# A two-helix minibinder for KapB

The target is the sporulation phosphorelay system protein KapB from Brevibacillus choshinensis: MWNPGDIVRVTQKTGEYITEVLENHDTKLLVKVLAVTKFPTQGDLHTSFEVDVPLFHQRPALSFQEKFMTFSNSATRYNGTIPDYKESVRVAMEREMEKMRKMSHWAQRCLVELEALHKEAFTNTK

The starting binder is a 66-residue miniprotein: GLSFEEIFELFDDRFEPMFKRFLKQAKRQAGRFKSEEAVESFFEYYLEDFEEALEDMIFLLKEAQQ

In silico complex, binder last:
Amino acid sequence: MWNPGDIVRVTQKTGEYITEVLENHDTKLLVKVLAVTKFPTQGDLHTSFEVDVPLFHQRPALSFQEKFMTFSNSATRYNGTIPDYKESVRVAMEREMEKMRKMSHWAQRCLVELEALHKEAFTNTK
Amino acid sequence: GLSFEEIFELFDDRFEPMFKRFLKQAKRQAGRFKSEEAVESFFEYYLEDFEEALEDMIFLLKEAQQ
């Protein structure tokens, strides 16, 4: 059971936040944002890995002290120090950028190997 | 529980940053609206956020009337 003043970590639309509980409404909690721990995933929430879309969404994080409601059973207690909001955004953005850069590089490496295998399997002149 | 007055104050508090973010992003991304579908996708995305906030409002109002 969550009480006002409790510090909890929650996920909201692929972003993760350290928040303070303001009200417990049984199945839902009213919380306010203190810091960002994971920056939101860019692009469309409804279609993963689609790049050929009418608009590739730029998705900012929730603002400092922004209030929202979340499901009580999805919150977990946060016992660490609460970082400065602006610094938390910078760190979360940089982590997400590095993750995307690594994923892009990995995909390029995979493609090189697949192209070689495909060439060997399907362009053999025997 | 929250009184009706407190719920309407909370509603104002929630919507101000949501609308501000929507307008800021609309201005920032206007050059990217290359088709009607891009415009529609942009507004649908933020419409979902506003609808969720309204559903939370409805939830709180139903709780308060009991």

The site combines strand residues of the target, including E23, H25, K28, L30 and E66 to M69, with loop residues at K13, around H46 and from P54 onward. Every structure and outcome here is computed, and none is measured. Each round makes substitutions in the binder and is compared with the reference, the best design so far.

## Helix 1 and its neighbours

Q: Round 1 makes L10I+Q25V+F33L. What happens?

A: Predicted affinity increases. Binder L33 rests against target L55, which the phenylalanine only grazed. V25 keeps the contact with target P60, while I10 keeps target L30 but leaves K67. A better hydrophobic fit may explain the gain, though no substitution can be credited alone. All three carry forward in the new reference.

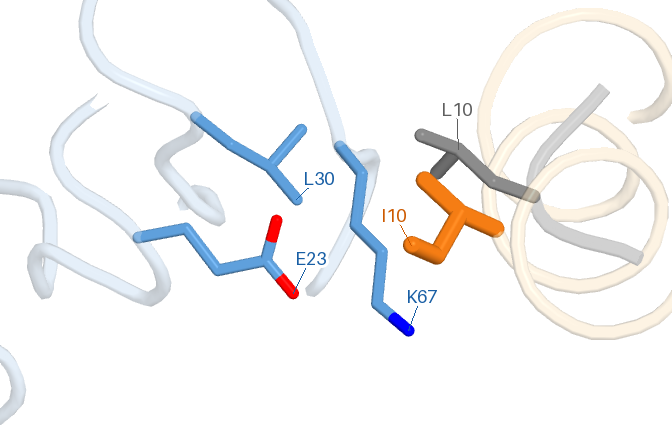
L10I near target E23, L30 and K67, with the old side chain gray, the new one orange and the target's residues blue. The close-ups each come from a single predicted structure, whose polar contacts are dashed; the text follows the consensus of the predictions, so the two can differ.

Q: How does L2M+R14K+A38R fare in round 2?

A: It is a large predicted loss, and the reference stays. Binder M2 still meets target E23, K14 keeps the salt bridge to target E66, and R38 adds a hydrogen bond to the backbone of target P54. Binder D13 loses its backbone bond to target K67, but these contacts hardly explain so large a drop.

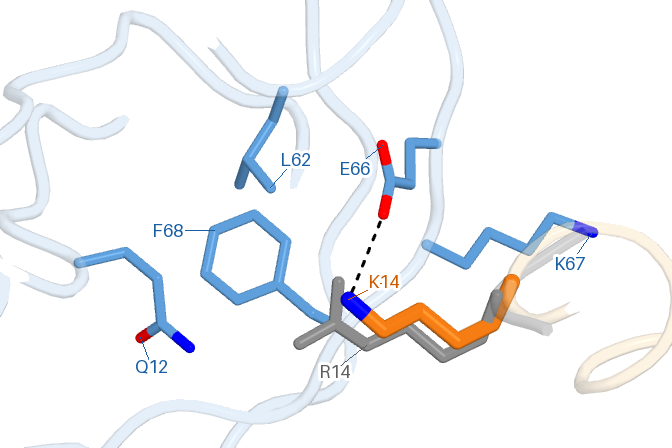
R14K with target Q12, L62, E66, K67 and F68.

## Around target K28, K67 and M69

Q: What does R32I+D56M do in round 3?

A: The design is expected to be a weaker binder and is set aside. Binder I32 touches target L55, as the arginine did. M56 lies against target F68 and M69 but gives up the salt bridge to target K28, a charge pair that the added packing may not repay.

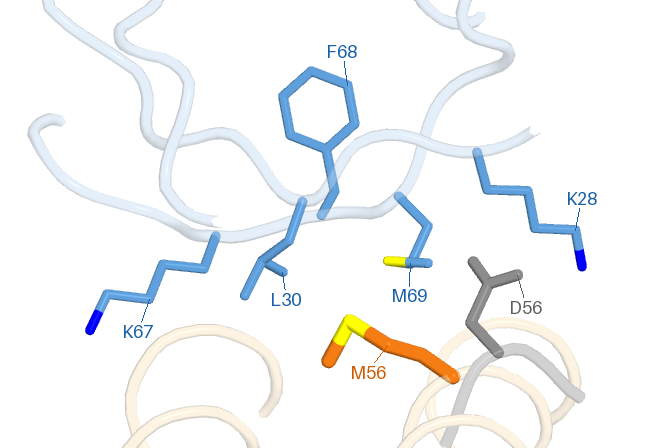
D56M with target K28, L30, K67, F68 and M69.

Q: Round 4 tries D13K+E37I. With what result?

A: Predicted affinity decreases sharply, so neither is kept. Binder I37 retains the contact with target P54. The lysine at binder position 13 keeps the backbone bond to target K67, but the salt bridge gives way to neighbouring positive charges, which plausibly repel.

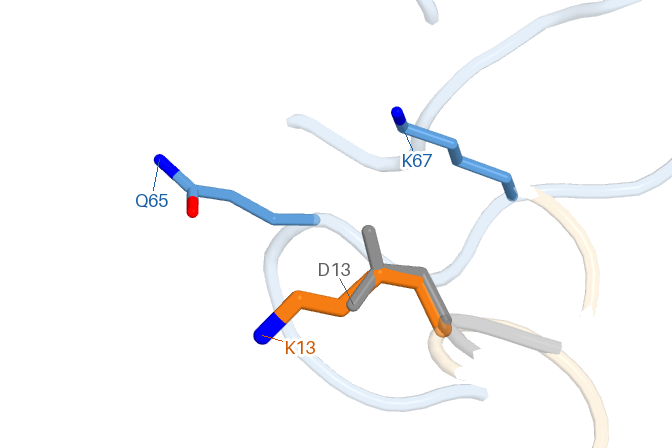
D13K with target Q65 and K67.

Q: How does R32K+D56Y compare in round 5?

A: It is inferior by the score and is dropped. Binder Y56 hydrogen-bonds to target E23 and contacts L30, abandoning K28 and M69. Binder I10 loses target L30, and K32 only skims target P54 and L55. The bulky ring may disturb the fit, and the salt bridge is again missing.

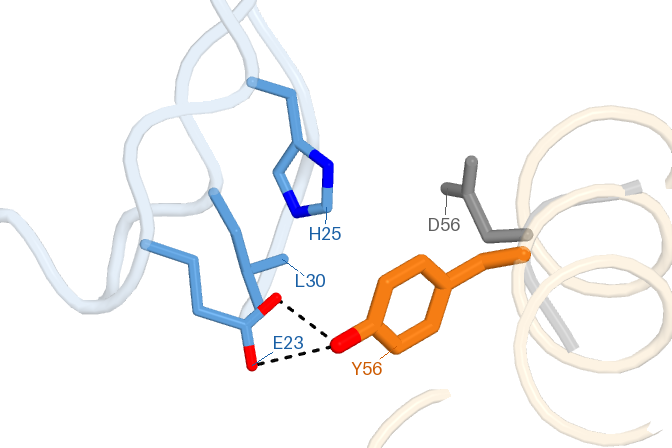
D56Y with target E23, H25 and L30, the old binder laid onto the new pose.

Q: What comes of R21N+D49Y+D56M in round 6?

A: The combination is predicted to be deleterious, leaving the reference in place. Binder N21 still touches target P60 but loses the arginine's links to L62, S63 and E66. Binder Y49 merely leans on target K13, and M56 cannot pair with target K28. Each removes a salt bridge, which probably contributes to the loss.

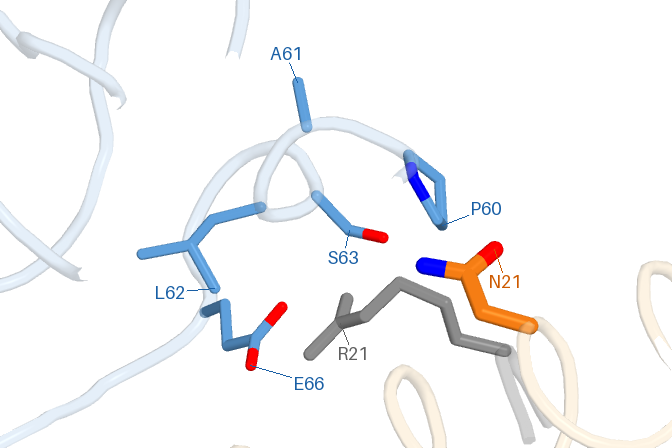
R21N with target P60, A61, L62, S63 and E66.

## Helix 2 and the end of helix 1

Q: Round 7 brings R28Q+E48A+L60Q. How does it do?

A: It is expected to be a much weaker binder and is discarded. In the reference, binder R28 hydrogen-bonds to target Q58, E48 brushes target H46, and L60 sits against target H25 and M69. A polar glutamine may suit that last patch poorly, but no reliable pose emerges to show the new contacts.

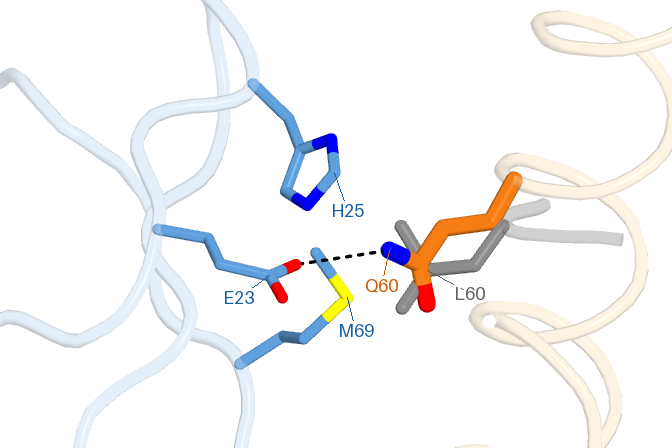
L60Q with target E23, H25 and M69.

Q: What about R28K+D56E+L60M in round 8?

A: Predicted affinity decreases, and the reference holds. Binder M60 preserves the packing on target H25 and M69, but the lysine at binder position 28 loses the hydrogen bond to target Q58. Binder E56 bonds to the backbone of target M69 instead of pairing with K28, suggesting that length matters here as well as charge.

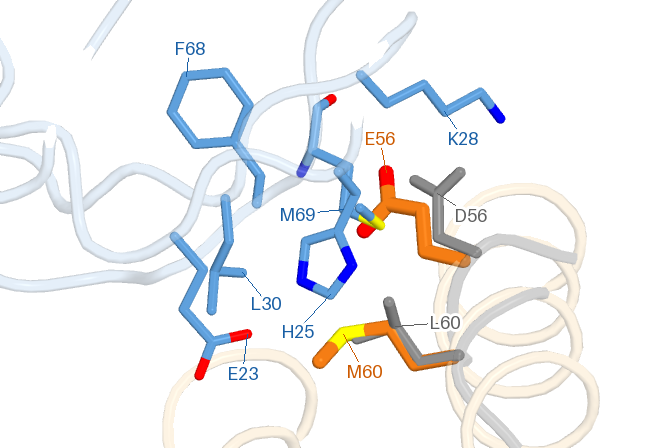
L60M and D56E with target E23, H25, K28, L30, F68 and M69.

Q: Where does R32V+A38W+E48Q lead in round 9?

A: It gives a large predicted loss and is not kept. The complex cannot be placed with confidence, so its contacts are unknown. Binder R32 had rested on target L55, with E48 near target H46 and A38 close to target P54 and L55. Both bulky replacements for A38 accompany steep losses, hinting at limited room.

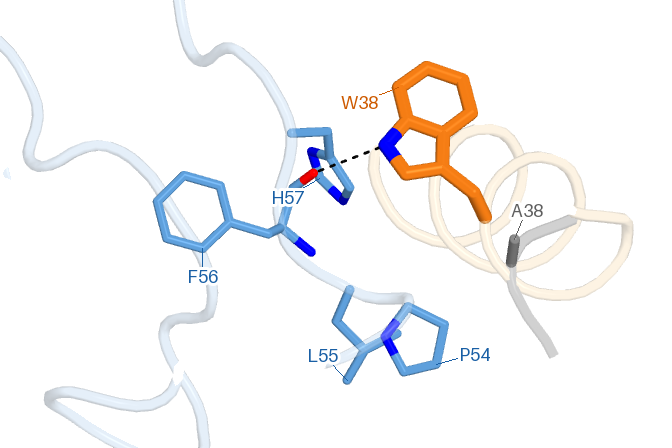
A38W with target P54, L55, F56 and H57.

## The amino terminus and helix 1

Q: What does round 10 show for I10H+R14N+Q29I?

A: The set is predicted to be deleterious and is dropped. Binder H10 adds a hydrogen bond to target E23, but N14 loses the salt bridge to target E66 and most contact with K67 and F68. Binder I29 trades a bond to the backbone of target F56 for packing on L55. The lost polar links may outweigh the additions.

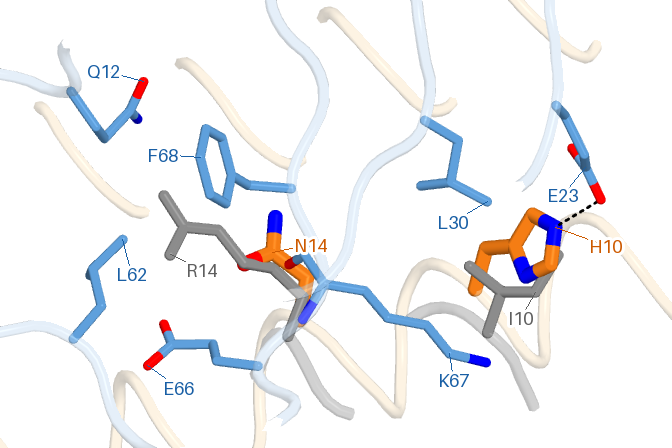
R14N and I10H with target Q12, E23, L30, L62, E66, K67 and F68.

Q: How does R21Y+E52H turn out in round 11?

A: It is far inferior by the score, so the reference stays. No dependable pose is found. Binder R21 had paired with target E66, and binder E52 with target K13. Neither replacement carries the same charge, a likely but unproven cause.

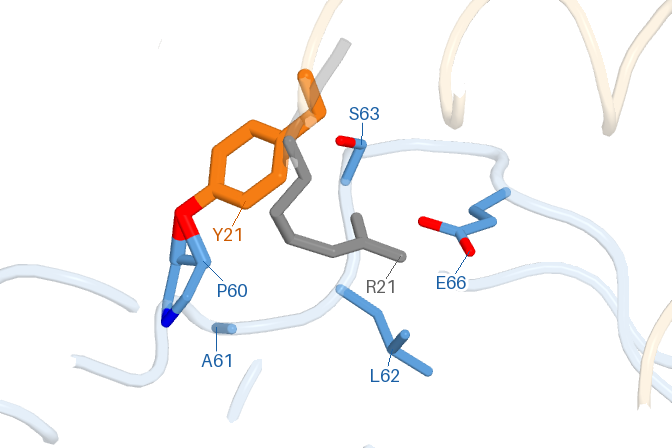
R21Y with target P60, A61, L62, S63 and E66.

Q: Round 12 tests L2I+E48Q. What follows?

A: A predicted loss follows, and neither is retained. Binder I2 only grazes target E23 and H25, where leucine lay against E23. Binder Q48 shifts from faint contact with target H46 to faint contact with K13, and binder D13 loses its backbone bond to target K67. These small changes offer no clear explanation.

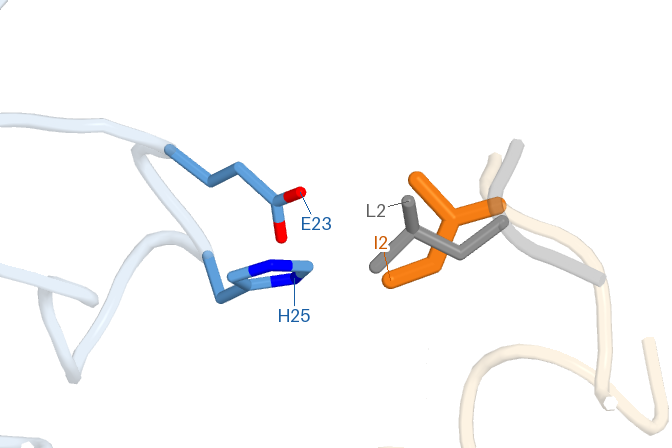
L2I with target E23 and H25.

Q: What is the effect of F15V+P17F in round 13?

A: The pair is predicted to be beneficial. Binder F17 spreads across target S63, Q65 and E66, where proline met only E66, and removing a proline may also steady the helix. Position 15 has no lasting target contact before or after. Binder D13 loses its links to target K67, so that salt bridge seems dispensable. Both substitutions enter the new reference.

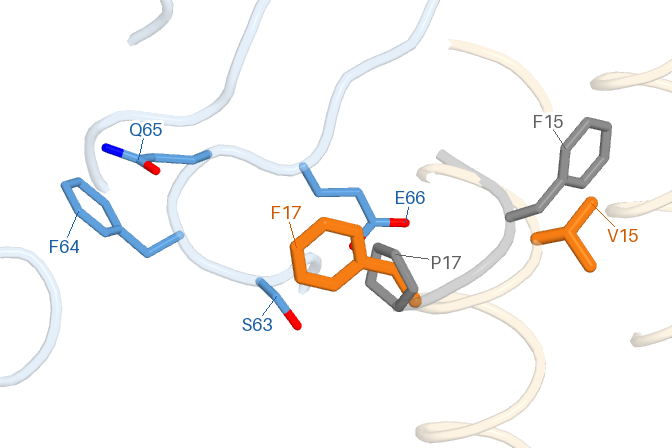
P17F and F15V with target S63, F64, Q65 and E66.

## Polar contacts on both helices

Q: How does D56E+E63L perform in round 14?

A: Predicted affinity decreases, and the reference is unchanged. Binder E56 touches target M69 but again misses K28. Binder L63 stays against target H25, yet its side chain cannot make the glutamate's hydrogen bond. Either missing link could account for the loss.

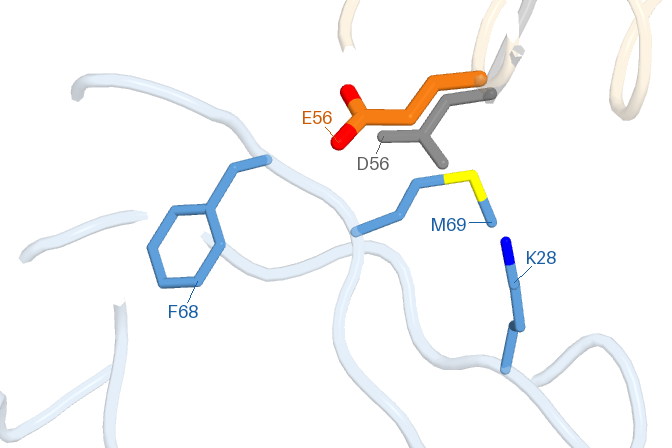
D56E with target K28, F68 and M69.

Q: And R21F+E63L in round 15?

A: This is expected to be a far weaker binder and is set aside. The pose is too uncertain to interpret, but the new side chains can reproduce neither binder R21's salt bridge to target E66 nor binder E63's hydrogen bond to target H25.

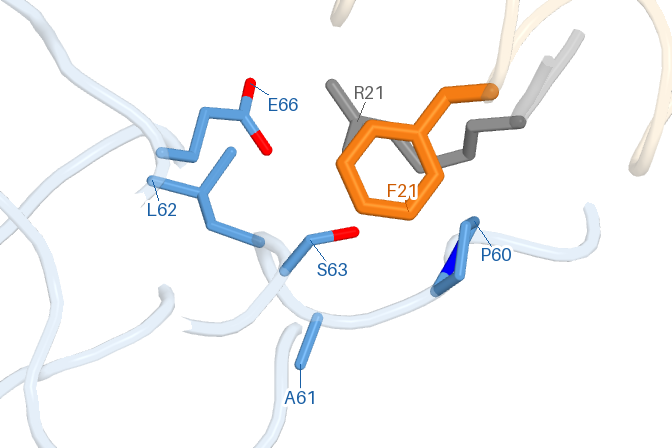
R21F with target P60, A61, L62, S63 and E66.

Q: What does R21Y+Q29H yield in round 16?

A: It yields a large predicted loss, so the reference stands. Binder Q29 had bonded to the backbone of target F56 and R21 had paired with target E66, but the variant has no trustworthy pose. Every aromatic at position 21 accompanies such a result, suggesting that a ring is a poor stand-in for arginine there.

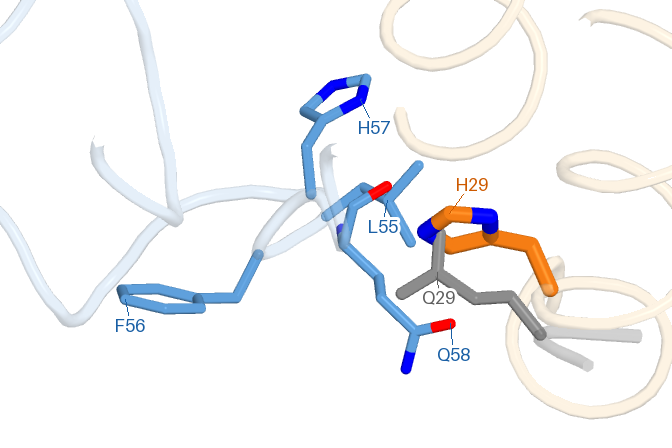
Q29H with target L55, F56, H57 and Q58.

Q: Round 17 introduces F17L+E48Q. How does it compare?

A: It is inferior by the score and is not adopted. Binder L17 keeps target S63 and E66 but loses Q65, while Q48 loses the hydrogen bond that E48 makes to target H46 in this reference. Both the smaller hydrophobic surface and the missing bond may count.

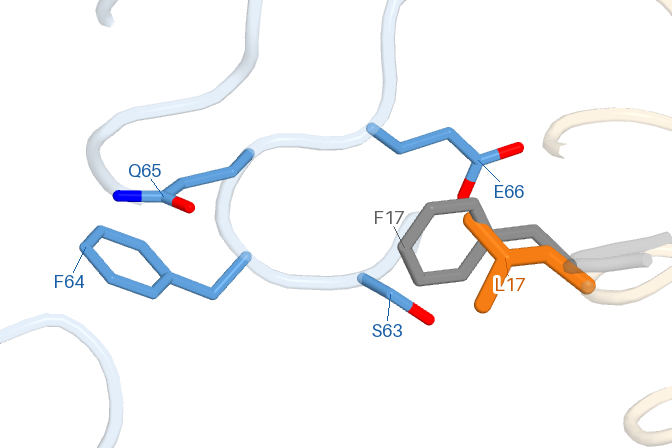
F17L with target S63, F64, Q65 and E66.

## The edges of the interface

Q: What happens with R32E+K62E in round 18?

A: The design is expected to be a stronger binder. Binder position 32 only brushes target L55 and F56 before and after, and position 62 has no persistent contact. Binder Q29 gains a hydrogen bond to the backbone of target Q58. The added negative charge might help, but direct contacts explain little. This becomes the reference.

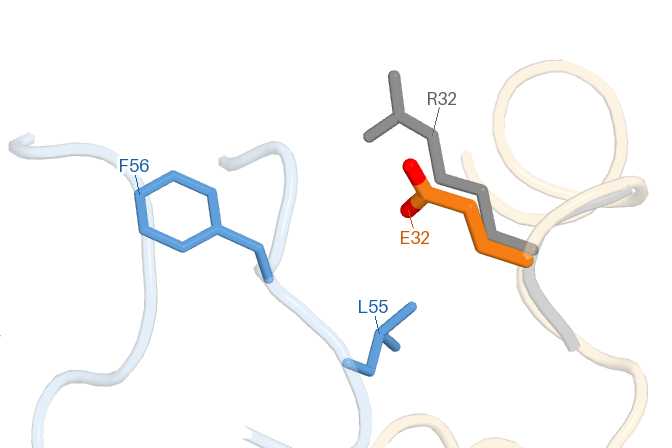
R32E with target L55 and F56.

Q: How does F4Y+M18I fare in round 19?

A: It is predicted to be neutral, and the reference remains. Binder position 4 stays clear of the target, and I18 only just reaches target E66. Binder Y45 exchanges hydrogen bonds to target D44 and L45 for one to R59, apparently an even trade.

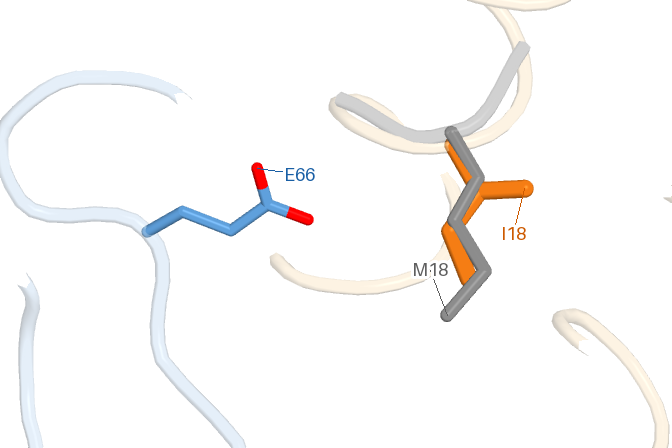
M18I with target E66.

## The whole interface

The best design comes from round 18 and carries L10I+F15V+P17F+Q25V+R32E+F33L+K62E. It is far superior to the start by the score, and its interface is predicted with confidence.

Its sequence is: GLSFEEIFEIFDDRVEFMFKRFLKVAKRQAGELKSEEAVESFFEYYLEDFEEALEDMIFLLEEAQQ

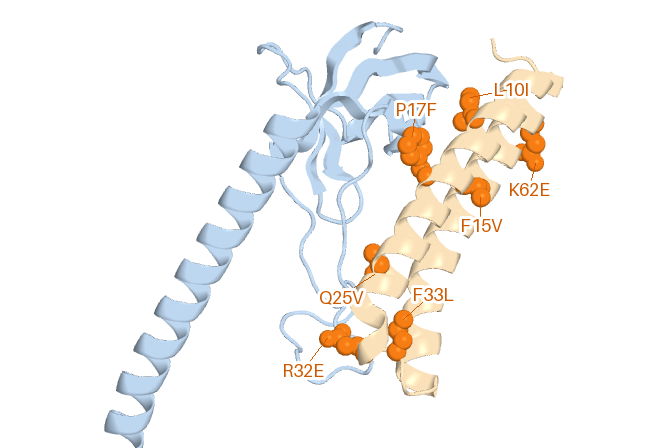
The whole final complex, with the target pale blue, the binder pale orange and side chains that differ from the start as orange spheres.

The predictions favor hydrophobic packing framed by well-placed polar groups, although the substitutions came in sets and single-position preferences are inferences. On the binder, I10 covers target L30, aromatic F17 lies on target S63 and E66, and V25 meets target P60. Binder L33 and F42 share target L55, while F59 and L60 cover target H25 and M69.

Among charged groups, the predictions favor arginine at binder 14, 21 and 28, facing target K67, E66 and Q58 respectively. They favor acids on helix 2: the short D56 for target K28, D49 and E52 for target K13, E48 for target H46 and E63 for target H25. Binder Q29, S41 and Y45 add hydrogen bonds to the target's loops.

They argue against rings at binder 21, bulk at 38, lysine at 13, a polar residue at 60, and giving up the aspartate at 56, even for glutamate.